# What makes a better binder for the formate dehydrogenase gamma subunit?

The target is the gamma subunit (possibly one domain of it) of a bacterial NAD-dependent, molybdenum-containing formate dehydrogenase.

Target sequence: MVSPEPWNATRAAAIVAGLQSLEGATLPILHALQEAFGYVDAQAVPMIADALNLSRAEVHGCLTFYHDFRREPPAGRHHVKLCRAEACQAMGSDRLHGEILSRMGCDWHGTSADGVTVEPVYCLGLCANAPAALVDDEPLARLSAESLDAALKEARA

Starting binder, a 65-residue minibinder: DSFMIKLLKDYILWNKRKIKPGKEAEYYIHRAIKMMIYQYKRASKEDRKKILKIGEEFYEFVLSQ

Predicted starting complex, target first:
Amino acid sequence: MVSPEPWNATRAAAIVAGLQSLEGATLPILHALQEAFGYVDAQAVPMIADALNLSRAEVHGCLTFYHDFRREPPAGRHHVKLCRAEACQAMGSDRLHGEILSRMGCDWHGTSADGVTVEPVYCLGLCANAPAALVDDEPLARLSAESLDAALKEARA
Amino acid sequence: DSFMIKLLKDYILWNKRKIKPGKEAEYYIHRAIKMMIYQYKRASKEDRKKILKIGEEFYEFVLSQ
Repeated sequence: MVSPEPWNATRAAAIVAGLQSLEGATLPILHALQEAFGYVDAQAVPMIADALNLSRAEVHGCLTFYHDFRREPPAGRHHVKLCRAEACQAMGSDRLHGEILSRMGCDWHGTSADGVTVEPVYCLGLCANAPAALVDDEPLARLSAESLDAALKEARA
Repeated sequence: DSFMIKLLKDYILWNKRKIKPGKEAEYYIHRAIKMMIYQYKRASKEDRKKILKIGEEFYEFVLSQ
């Protein structure tokens, strides 16, 4: 993730316009807005609904159903999402997450001193390469404290 | 289609766009499958038929990669 810019309704409208012709455009638009601004502002809901000819309830439902989206500006420059799905728990993720949070010096939903926000995710994704995480929305398989460190060093570069 | 079927179709399409050779394709395939199973367990009899059809089409897509 590149540095998020402050929310800007004109910039958001341009993003919506650039993607609105895609089949199933709601998710691409929501992801693009989050990449640009670090979150999806509430003003985006009516904007997307109008552009795609959907109800506001449908757009809001999409935004809130998935755990992918932040609806408030993030505190940290980088985001780590640690998978707590049942398959990852079976591979020992809870103990690993405790080690990672201890090394970062923060709790769930907290932000480390070096600007990394750590959140849980209950993804419906990959279990064969558990434990898993997302670093700035990129998948990281076979998570360890060391592989997370390497991924964060790459994300900062 | 019901809201949940529309939501599933959009989610499947999003994950299909992420499936590329030499990438973490398995992650996106698994996410799509888990979401289909999650919604199937909670779906009406009518929607279950639609979810199975979506699953068949996704399977054919994956094989074509």

Every structure and every verdict on binding below was computed, not measured.

## Leucine for Met4, arginine for Leu7, aspartate for Arg31

The first mutant carries three substitutions. In the binder's first helix, leucine replaces Met4, which packs against the target's Phe65, and arginine replaces Leu7, which sits against Cys62, Phe65 and Tyr66. In the second helix, aspartate replaces Arg31, which forms a salt bridge with the target's Asp68.

This mutant probably binds the target much worse, so the starting design stays the incumbent. No trustworthy pose comes out, so the new contacts can't be read. A likely factor is charge: arginine is a poor match for a greasy pocket, and aspartate would face another aspartate.

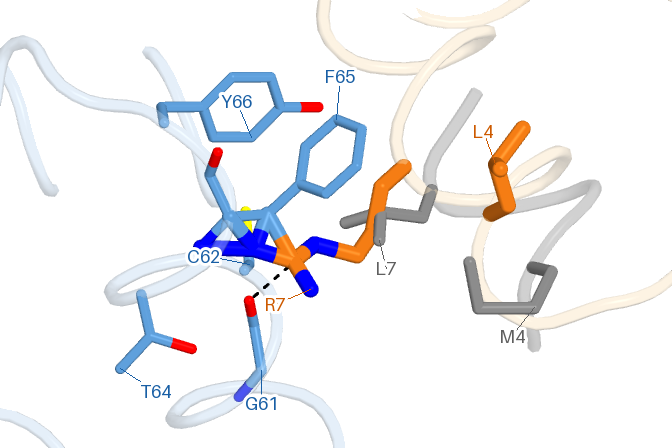
Leucine at Met4 and arginine at Leu7, with the old side chains gray, the new ones orange and the target's Gly61, Cys62, Thr64, Phe65 and Tyr66 blue. The close-ups each come from a single predicted structure, whose polar contacts are dashed; the description keeps to bonds found in a majority of the models.

## Isoleucine for Leu7, methionine for Arg17, isoleucine for His30, phenylalanine for Arg31

Back on the starting design, isoleucine replaces Leu7. Methionine replaces Arg17, a first-helix residue whose side chain hydrogen-bonds to the backbone of the target's Glu23. In helix two, isoleucine replaces His30, which packs on Gly125 and hydrogen-bonds to its backbone, and phenylalanine replaces Arg31, the partner of Asp68.

If these four were made, binding would probably be badly compromised, and none is kept. The predicted complex is too uncertain to show what the new side chains do. Three polar or charged side chains give way to greasy ones, which probably costs the hydrogen bonds and the salt bridge, but the four effects can't be separated.

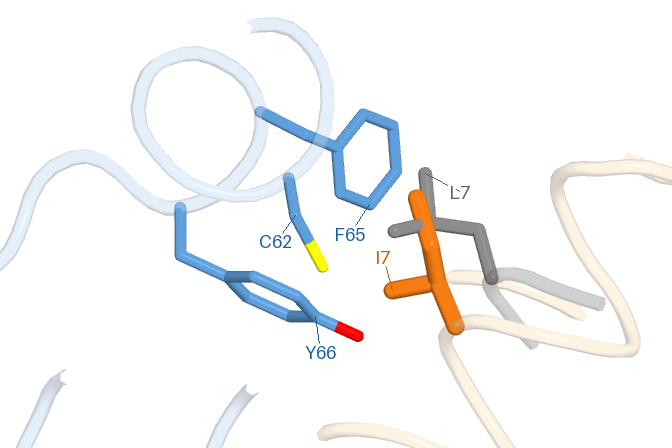
Isoleucine in place of Leu7, with the target's Cys62, Phe65 and Tyr66.

## Phenylalanine for Leu7, tyrosine for Trp14, valine for Arg17

All three positions are in helix one. Phenylalanine replaces Leu7, tyrosine replaces Trp14, which packs across the target's Leu27, Pro28 and His31, and valine replaces Arg17, with its hydrogen bond to the Glu23 backbone.

Together these substitutions are predicted to make binding much weaker, and the incumbent stands. Again there is no dependable pose. Valine can't make arginine's side-chain hydrogen bond, which may contribute; how much the two aromatic changes matter is unresolved.

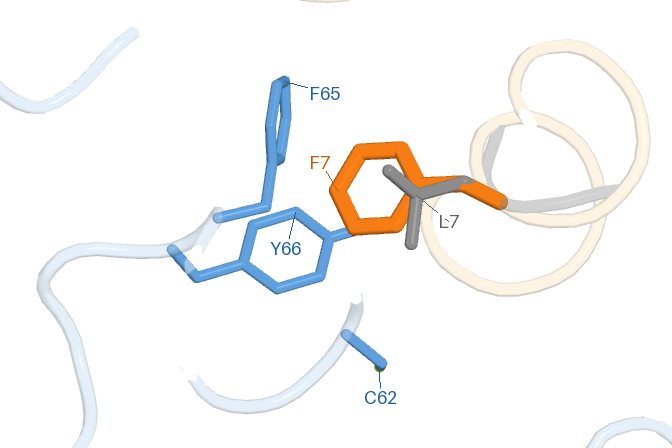
Phenylalanine in place of Leu7, laid onto the earlier design's pose, with the target's Cys62, Phe65 and Tyr66.

## Glutamate for Leu13, glutamine for Arg17, aspartate for Glu24, asparagine for Met35

Glutamate replaces Leu13, which packs on the target's Glu23 from helix one. Glutamine replaces Arg17. Aspartate replaces Glu24, a loop residue resting on Pro139, and asparagine replaces Met35, which packs on Phe65 and Tyr66 from helix two.

The quadruple mutant binds much worse, probably, and is dropped. Its contacts can't be read with any confidence. One plausible problem is glutamate at position 13, which would put a negative charge beside the target's own Glu23.

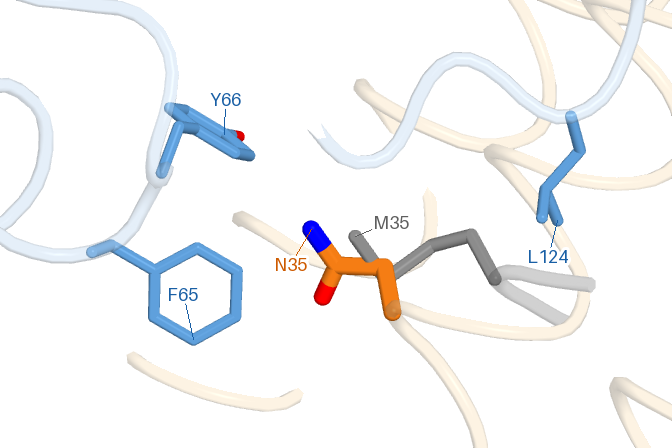
Asparagine in place of Met35, with the target's Phe65, Tyr66 and Leu124.

## Phenylalanine for His30

This is a single substitution on the starting design, in the middle of helix two. His30 packs on the target's Gly125 and its side chain hydrogen-bonds to that residue's backbone.

If phenylalanine were put here, binding would probably be greatly improved, and this mutant becomes the incumbent. Phe30 is predicted to pack on Cys123 and Leu124 as well as Gly125. Lys34 gains a hydrogen bond to the backbone of Cys123, while Lys6 loses its salt bridge with Glu58. The likely reason is that a greasy aromatic ring suits this loop better than histidine, even at the price of a hydrogen bond.

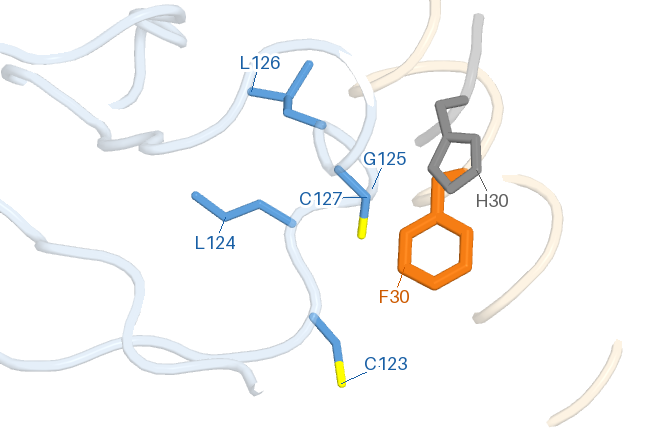
Phenylalanine in place of His30, with the target's Cys123, Leu124, Gly125, Leu126 and Cys127.

## Arginine for Lys6, phenylalanine for Tyr11, isoleucine for Glu24

With Phe30 in place, arginine replaces Lys6, which now only grazes the target's Glu58. Phenylalanine replaces Tyr11, which packs on Leu27 and Tyr66, and isoleucine replaces Glu24 in the loop, where it rests on Pro139.

The three together are predicted to make binding stronger, and all are carried forward. Arg6 forms a salt bridge with Glu58, Phe11 keeps the contacts of the old tyrosine, and Ile24 reaches Leu140 and Ala141 as well as Pro139. Nearby, the binder's Lys23 picks up a salt bridge with Glu138. Isoleucine's greasy side chain is a natural fit for that patch, though the gain can't be assigned to any one of the three.

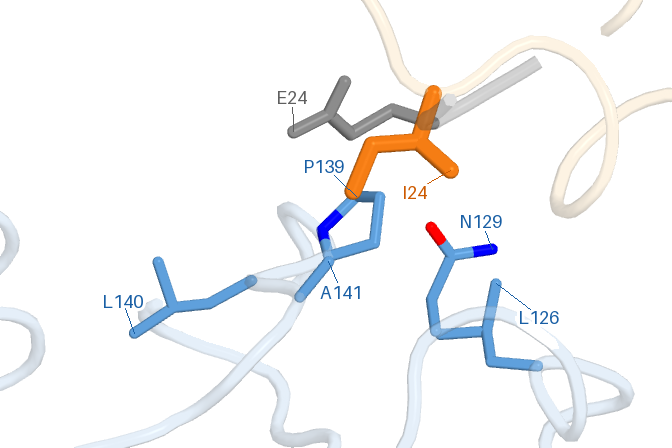
Isoleucine in place of Glu24, with the target's Leu126, Asn129, Pro139, Leu140 and Ala141.

## Leucine for Phe11, methionine for Arg17, aspartate for Glu26, glutamate for Lys34

Leucine replaces Phe11, on Leu27 and Tyr66. Methionine replaces Arg17, bonded to the Glu23 backbone. In helix two, aspartate replaces Glu26, which makes only slight contact with Leu126 and Asn129, and glutamate replaces Lys34, whose side chain hydrogen-bonds to the backbone of Cys123.

This mutant binds the target much worse, probably, and the incumbent is unchanged. The prediction gives no reliable placement. Methionine can't replace arginine's hydrogen bond, a likely part of the loss, but three other changes came with it.

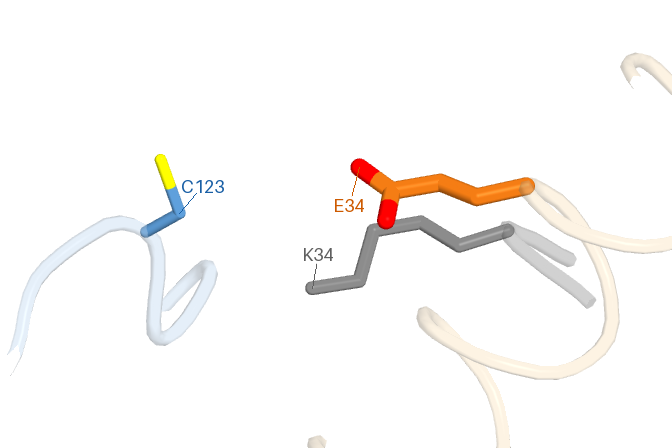
Glutamate in place of Lys34, laid onto the earlier design's pose, with the target's Cys123.

## Serine for Asp1, lysine for Arg6, histidine for Phe11, lysine for Glu56

Asp1, at the start of the chain, and Glu56, in the third helix, have no steady contact with the target; they become serine and lysine. Lysine replaces Arg6, the partner of Glu58, and histidine replaces Phe11.

If these were made, binding would probably be about the same, and the incumbent is retained. Lys6 drops the salt bridge and only brushes Leu54, His11 keeps Tyr66 but not Leu27, and Lys34 loses its bond to Cys123. The contacts don't explain why these losses cost so little.

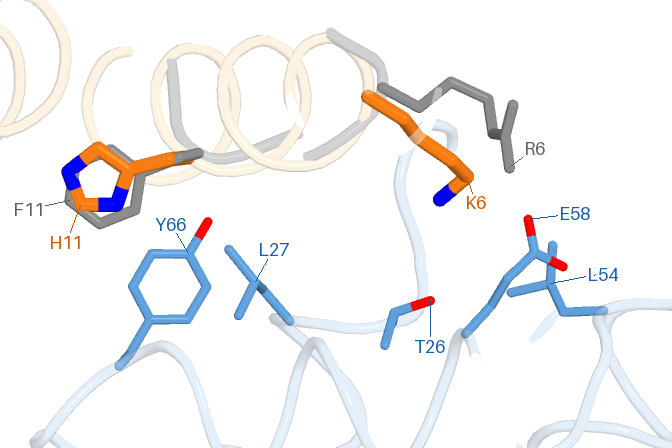
Histidine in place of Phe11 and lysine in place of Arg6, with the target's Thr26, Leu27, Leu54, Glu58 and Tyr66.

## Histidine for Leu13

One substitution, in helix one: histidine replaces Leu13, which packs on the target's Glu23.

Histidine here is predicted to make binding much weaker, and Leu13 stays. No confident arrangement emerges. Histidine is more polar than leucine, which may matter, but the lone contact with Glu23 hardly accounts for so large a drop.

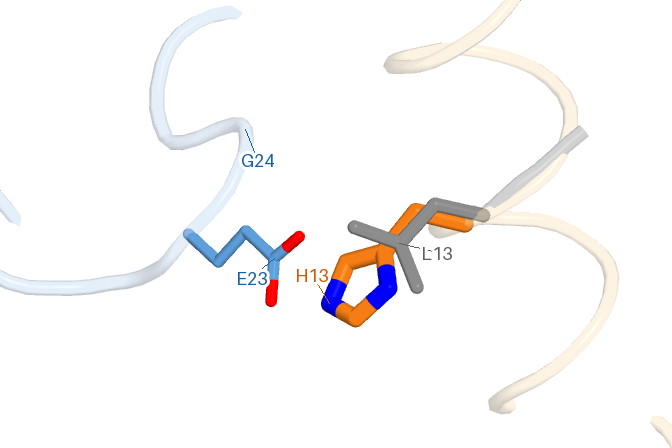
Histidine in place of Leu13, with the target's Glu23 and Gly24.

## Isoleucine for Leu7, asparagine for Lys23, leucine for Tyr27, threonine for Phe30

Isoleucine replaces Leu7 again. Asparagine replaces Lys23, the loop residue paired with Glu138. In helix two, leucine replaces Tyr27, which packs on Leu124, Leu126, Leu134 and Pro139, and threonine replaces Phe30, on Gly125.

The mutant binds much worse, probably, so nothing is carried over. Its interface can't be read reliably. Two aromatic rings are lost along with a positive charge facing Glu138, and any of these could contribute.

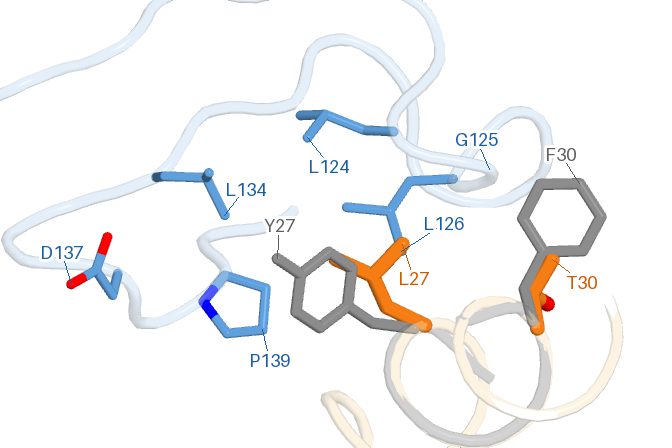
Leucine in place of Tyr27 and threonine in place of Phe30, laid onto the earlier design's pose, with the target's Leu124, Gly125, Leu126, Leu134, Asp137 and Pro139.

## Arginine for Met4, valine for Glu26, threonine for Tyr27, methionine for Lys34

Arginine replaces Met4, on Phe65. Valine replaces Glu26, still a marginal contact, threonine replaces Tyr27, and methionine replaces Lys34, bonded to the Cys123 backbone.

If all four were made, binding would probably be severely compromised, and the incumbent holds. Here the new contacts are visible: Arg4 has no steady partner, Val26 just grazes Gly125, Thr27 packs only on Gly125, and Met34 packs on Cys123. Lys23 loses Glu138, and Ile24 loses Pro139 and Leu140. Threonine is probably too small to cover what tyrosine covered.

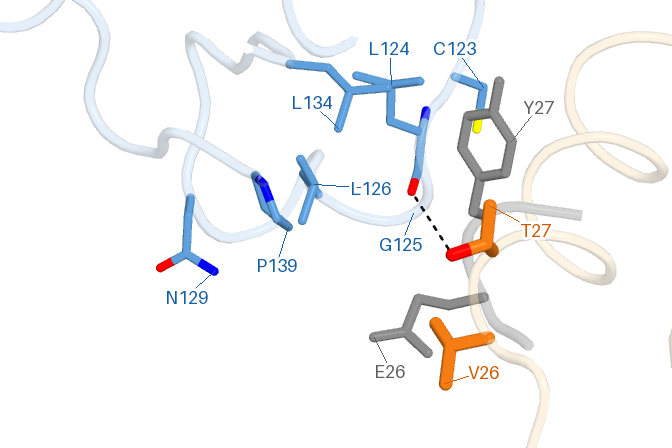
Threonine in place of Tyr27 and valine in place of Glu26, with the target's Cys123, Leu124, Gly125, Leu126, Asn129, Leu134 and Pro139.

## Tryptophan for Phe3, lysine for Arg6, phenylalanine for Arg17, glycine for Tyr27

Tryptophan replaces Phe3, which packs on Glu58 and Gly61 near the start of helix one. Lysine replaces Arg6, phenylalanine replaces Arg17, and glycine replaces Tyr27.

This combination is predicted to make binding far weaker, and it is discarded. There is no dependable pose. Glycine has no side chain to fill tyrosine's place among the target's leucines, which is one likely cause among four changes.

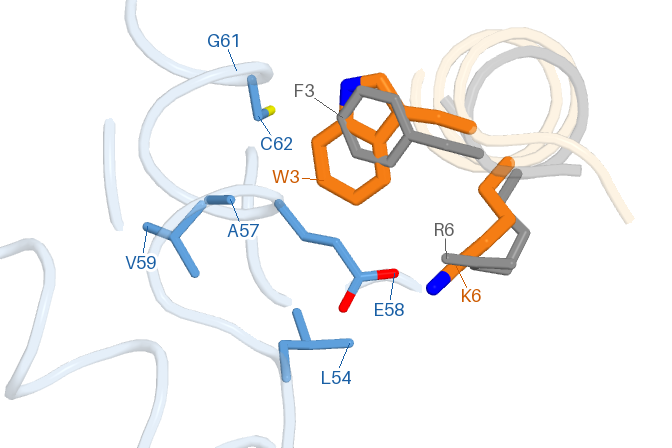
Tryptophan in place of Phe3 and lysine in place of Arg6, laid onto the earlier design's pose, with the target's Leu54, Ala57, Glu58, Val59, Gly61 and Cys62.

## Valine for Leu8, glutamate for Pro21, glutamate for Tyr38, phenylalanine for Tyr40

Leu8, Pro21 and Tyr40 have no steady contact with the target; they become valine, glutamate and phenylalanine. Glutamate also replaces Tyr38, which packs on Phe65 from helix two.

The quadruple mutant binds the target better, probably, and becomes the incumbent with all four substitutions. Val8 lightly touches Phe65, and Glu38 lets go of it while neighboring Gln39 packs there instead. Lys34 loses its bond to Cys123. These contacts don't explain the gain.

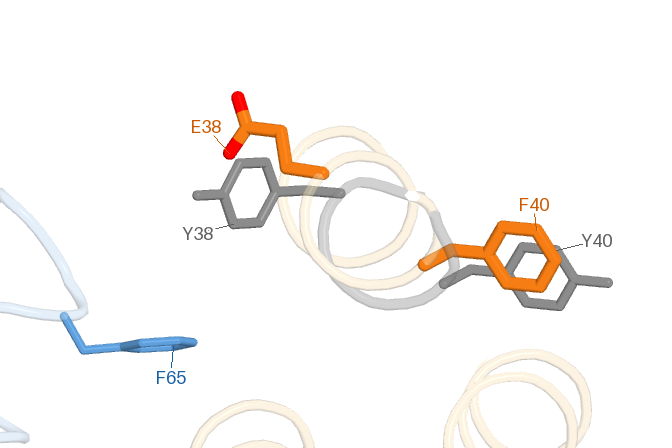
Glutamate in place of Tyr38 and phenylalanine in place of Tyr40, with the target's Phe65.

## Histidine for Phe11, tyrosine for Trp14, asparagine for Ile24, histidine for Phe30

Histidine replaces Phe11, on Leu27 and Tyr66, and tyrosine replaces Trp14, on Leu27, Pro28 and His31. Asparagine replaces Ile24, on Pro139 and Leu140, and histidine returns in place of Phe30, on Cys123, Leu124 and Gly125.

With these made, binding would probably be heavily compromised, and the incumbent stays. His11 packs on and hydrogen-bonds to Tyr66, Tyr14 keeps all three of the tryptophan's contacts, Asn24 keeps only Pro139, and His30 only Gly125. Met4 loses Phe65, and Leu7 loses Tyr66. More polar side chains on greasy patches are a reasonable suspect.

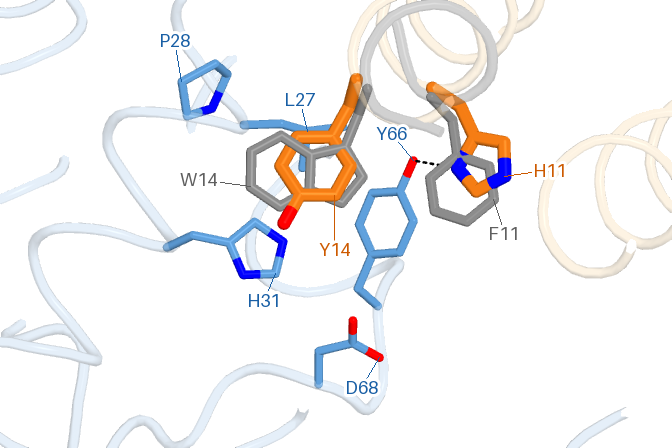
Tyrosine in place of Trp14 and histidine in place of Phe11, with the target's Leu27, Pro28, His31, Tyr66 and Asp68.

## Valine for Asp10, leucine for Trp14, tyrosine for Glu26, methionine for Tyr28

Valine replaces Asp10, which lightly touches Gly24, Leu27 and Tyr66. Leucine replaces Trp14. In helix two, tyrosine replaces Glu26, a slight contact with Gly125, Leu126 and Asn129, and methionine replaces Tyr28, which packs on Pro139.

The set is predicted to make binding much weaker, and none of it is kept. The pose is too doubtful to interpret. Losing the broad tryptophan surface may be part of it.

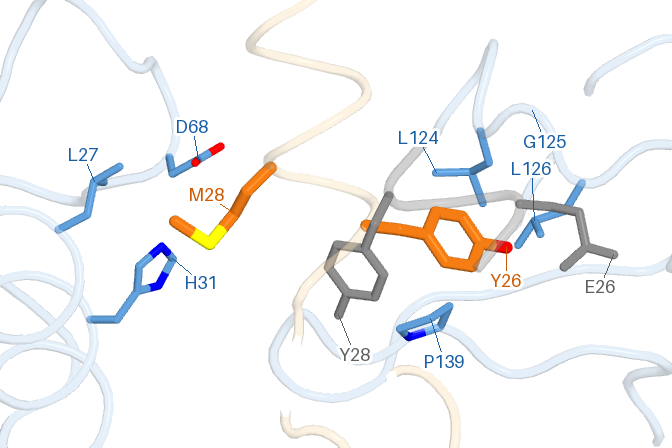
Methionine in place of Tyr28 and tyrosine in place of Glu26, laid onto the earlier design's pose, with the target's Leu27, His31, Asp68, Leu124, Gly125, Leu126 and Pro139.

## Glutamate for Val8, methionine for Lys18, histidine for Phe30, threonine for Arg31

Glutamate replaces Val8, which brushes Phe65. Methionine replaces Lys18, which forms a salt bridge with the target's Glu138 from helix one. Histidine replaces Phe30, and threonine replaces Arg31, the partner of Asp68.

This mutant binds much worse, probably, and the incumbent remains. His30 still packs on Cys123, Leu124 and Gly125, but the other three new residues find no steady contact, and Met4 loses Phe65. Giving up two positive charges that face acidic target residues is a likely contributor.

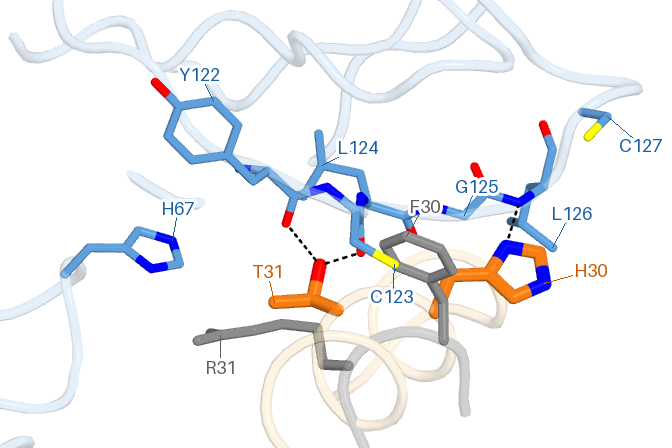
Histidine in place of Phe30 and threonine in place of Arg31, with the target's His67, Tyr122, Cys123, Leu124, Gly125, Leu126 and Cys127.

## Lysine for Tyr27

A single substitution in helix two: lysine replaces Tyr27, which packs on Leu124, Leu126, Leu134 and Pro139.

If it were made, binding would probably be badly compromised, so Tyr27 stays. Lys27 has no steady contact. Lys18 and Lys23 both lose their salt bridges with Glu138, and Ile24 loses Pro139. A charged chain is likely a poor substitute for an aromatic ring in such greasy surroundings.

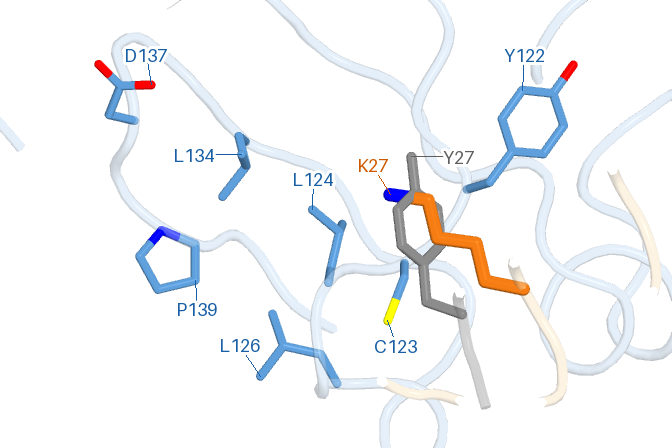
Lysine in place of Tyr27, with the target's Tyr122, Cys123, Leu124, Leu126, Leu134, Asp137 and Pro139.

## The best design

The overall best is the incumbent that gained Val8, Glu21, Glu38 and Phe40, on top of Arg6, Phe11, Ile24 and Phe30. It is predicted to bind much better than the starting design, with a confidently modelled interface.

Final binder: DSFMIRLVKDFILWNKRKIKEGKIAEYYIFRAIKMMIEQFKRASKEDRKKILKIGEEFYEFVLSQ

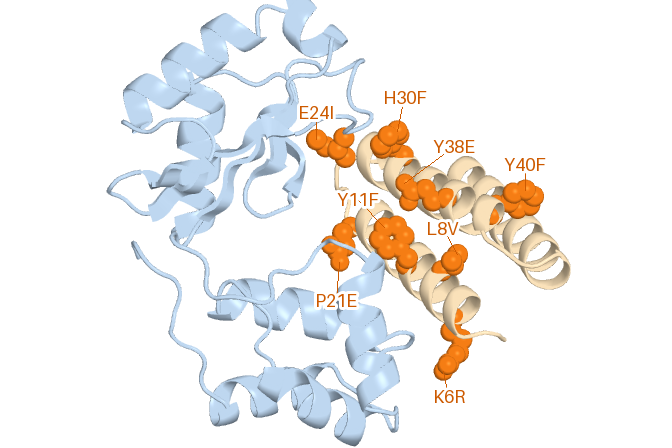
The whole final complex, with the target pale blue, the binder pale orange and the side chains that differ from the start as orange spheres.

## What this target wants from a binder

The clearest lessons come from single substitutions. The predictions favor phenylalanine over histidine at position 30, against Cys123, Leu124 and Gly125. They favor tyrosine over lysine at 27, among Leu124, Leu126, Leu134 and Pro139, and leucine over histidine at 13.

Elsewhere the evidence is mixed together. Leu7, Trp14 and Met35 supply greasy surface for the region around Leu27, Pro28, Phe65 and Tyr66, and every mutant that changes them is predicted to be much worse, always with other substitutions present. The same holds for Arg17 at the Glu23 backbone and Arg31 opposite Asp68, so keeping both is the cautious choice. Lys18 and Lys23 offer positive charge to Glu138. Isoleucine at 24 suits Pro139 and Leu140, and arrives in a set that improves predicted binding.

Some contacts look negotiable. Tyr38 and the Lys34 hydrogen bond both disappear in a mutant that is predicted to improve, and lysine at 6 with histidine at 11 appears in one that roughly breaks even, although histidine at 11 also appears in a much worse set.

The things to avoid are charged or small side chains at 27, polar ones at 30, and negative charge facing Glu23 or Asp68. The last of these rests only on combined substitutions.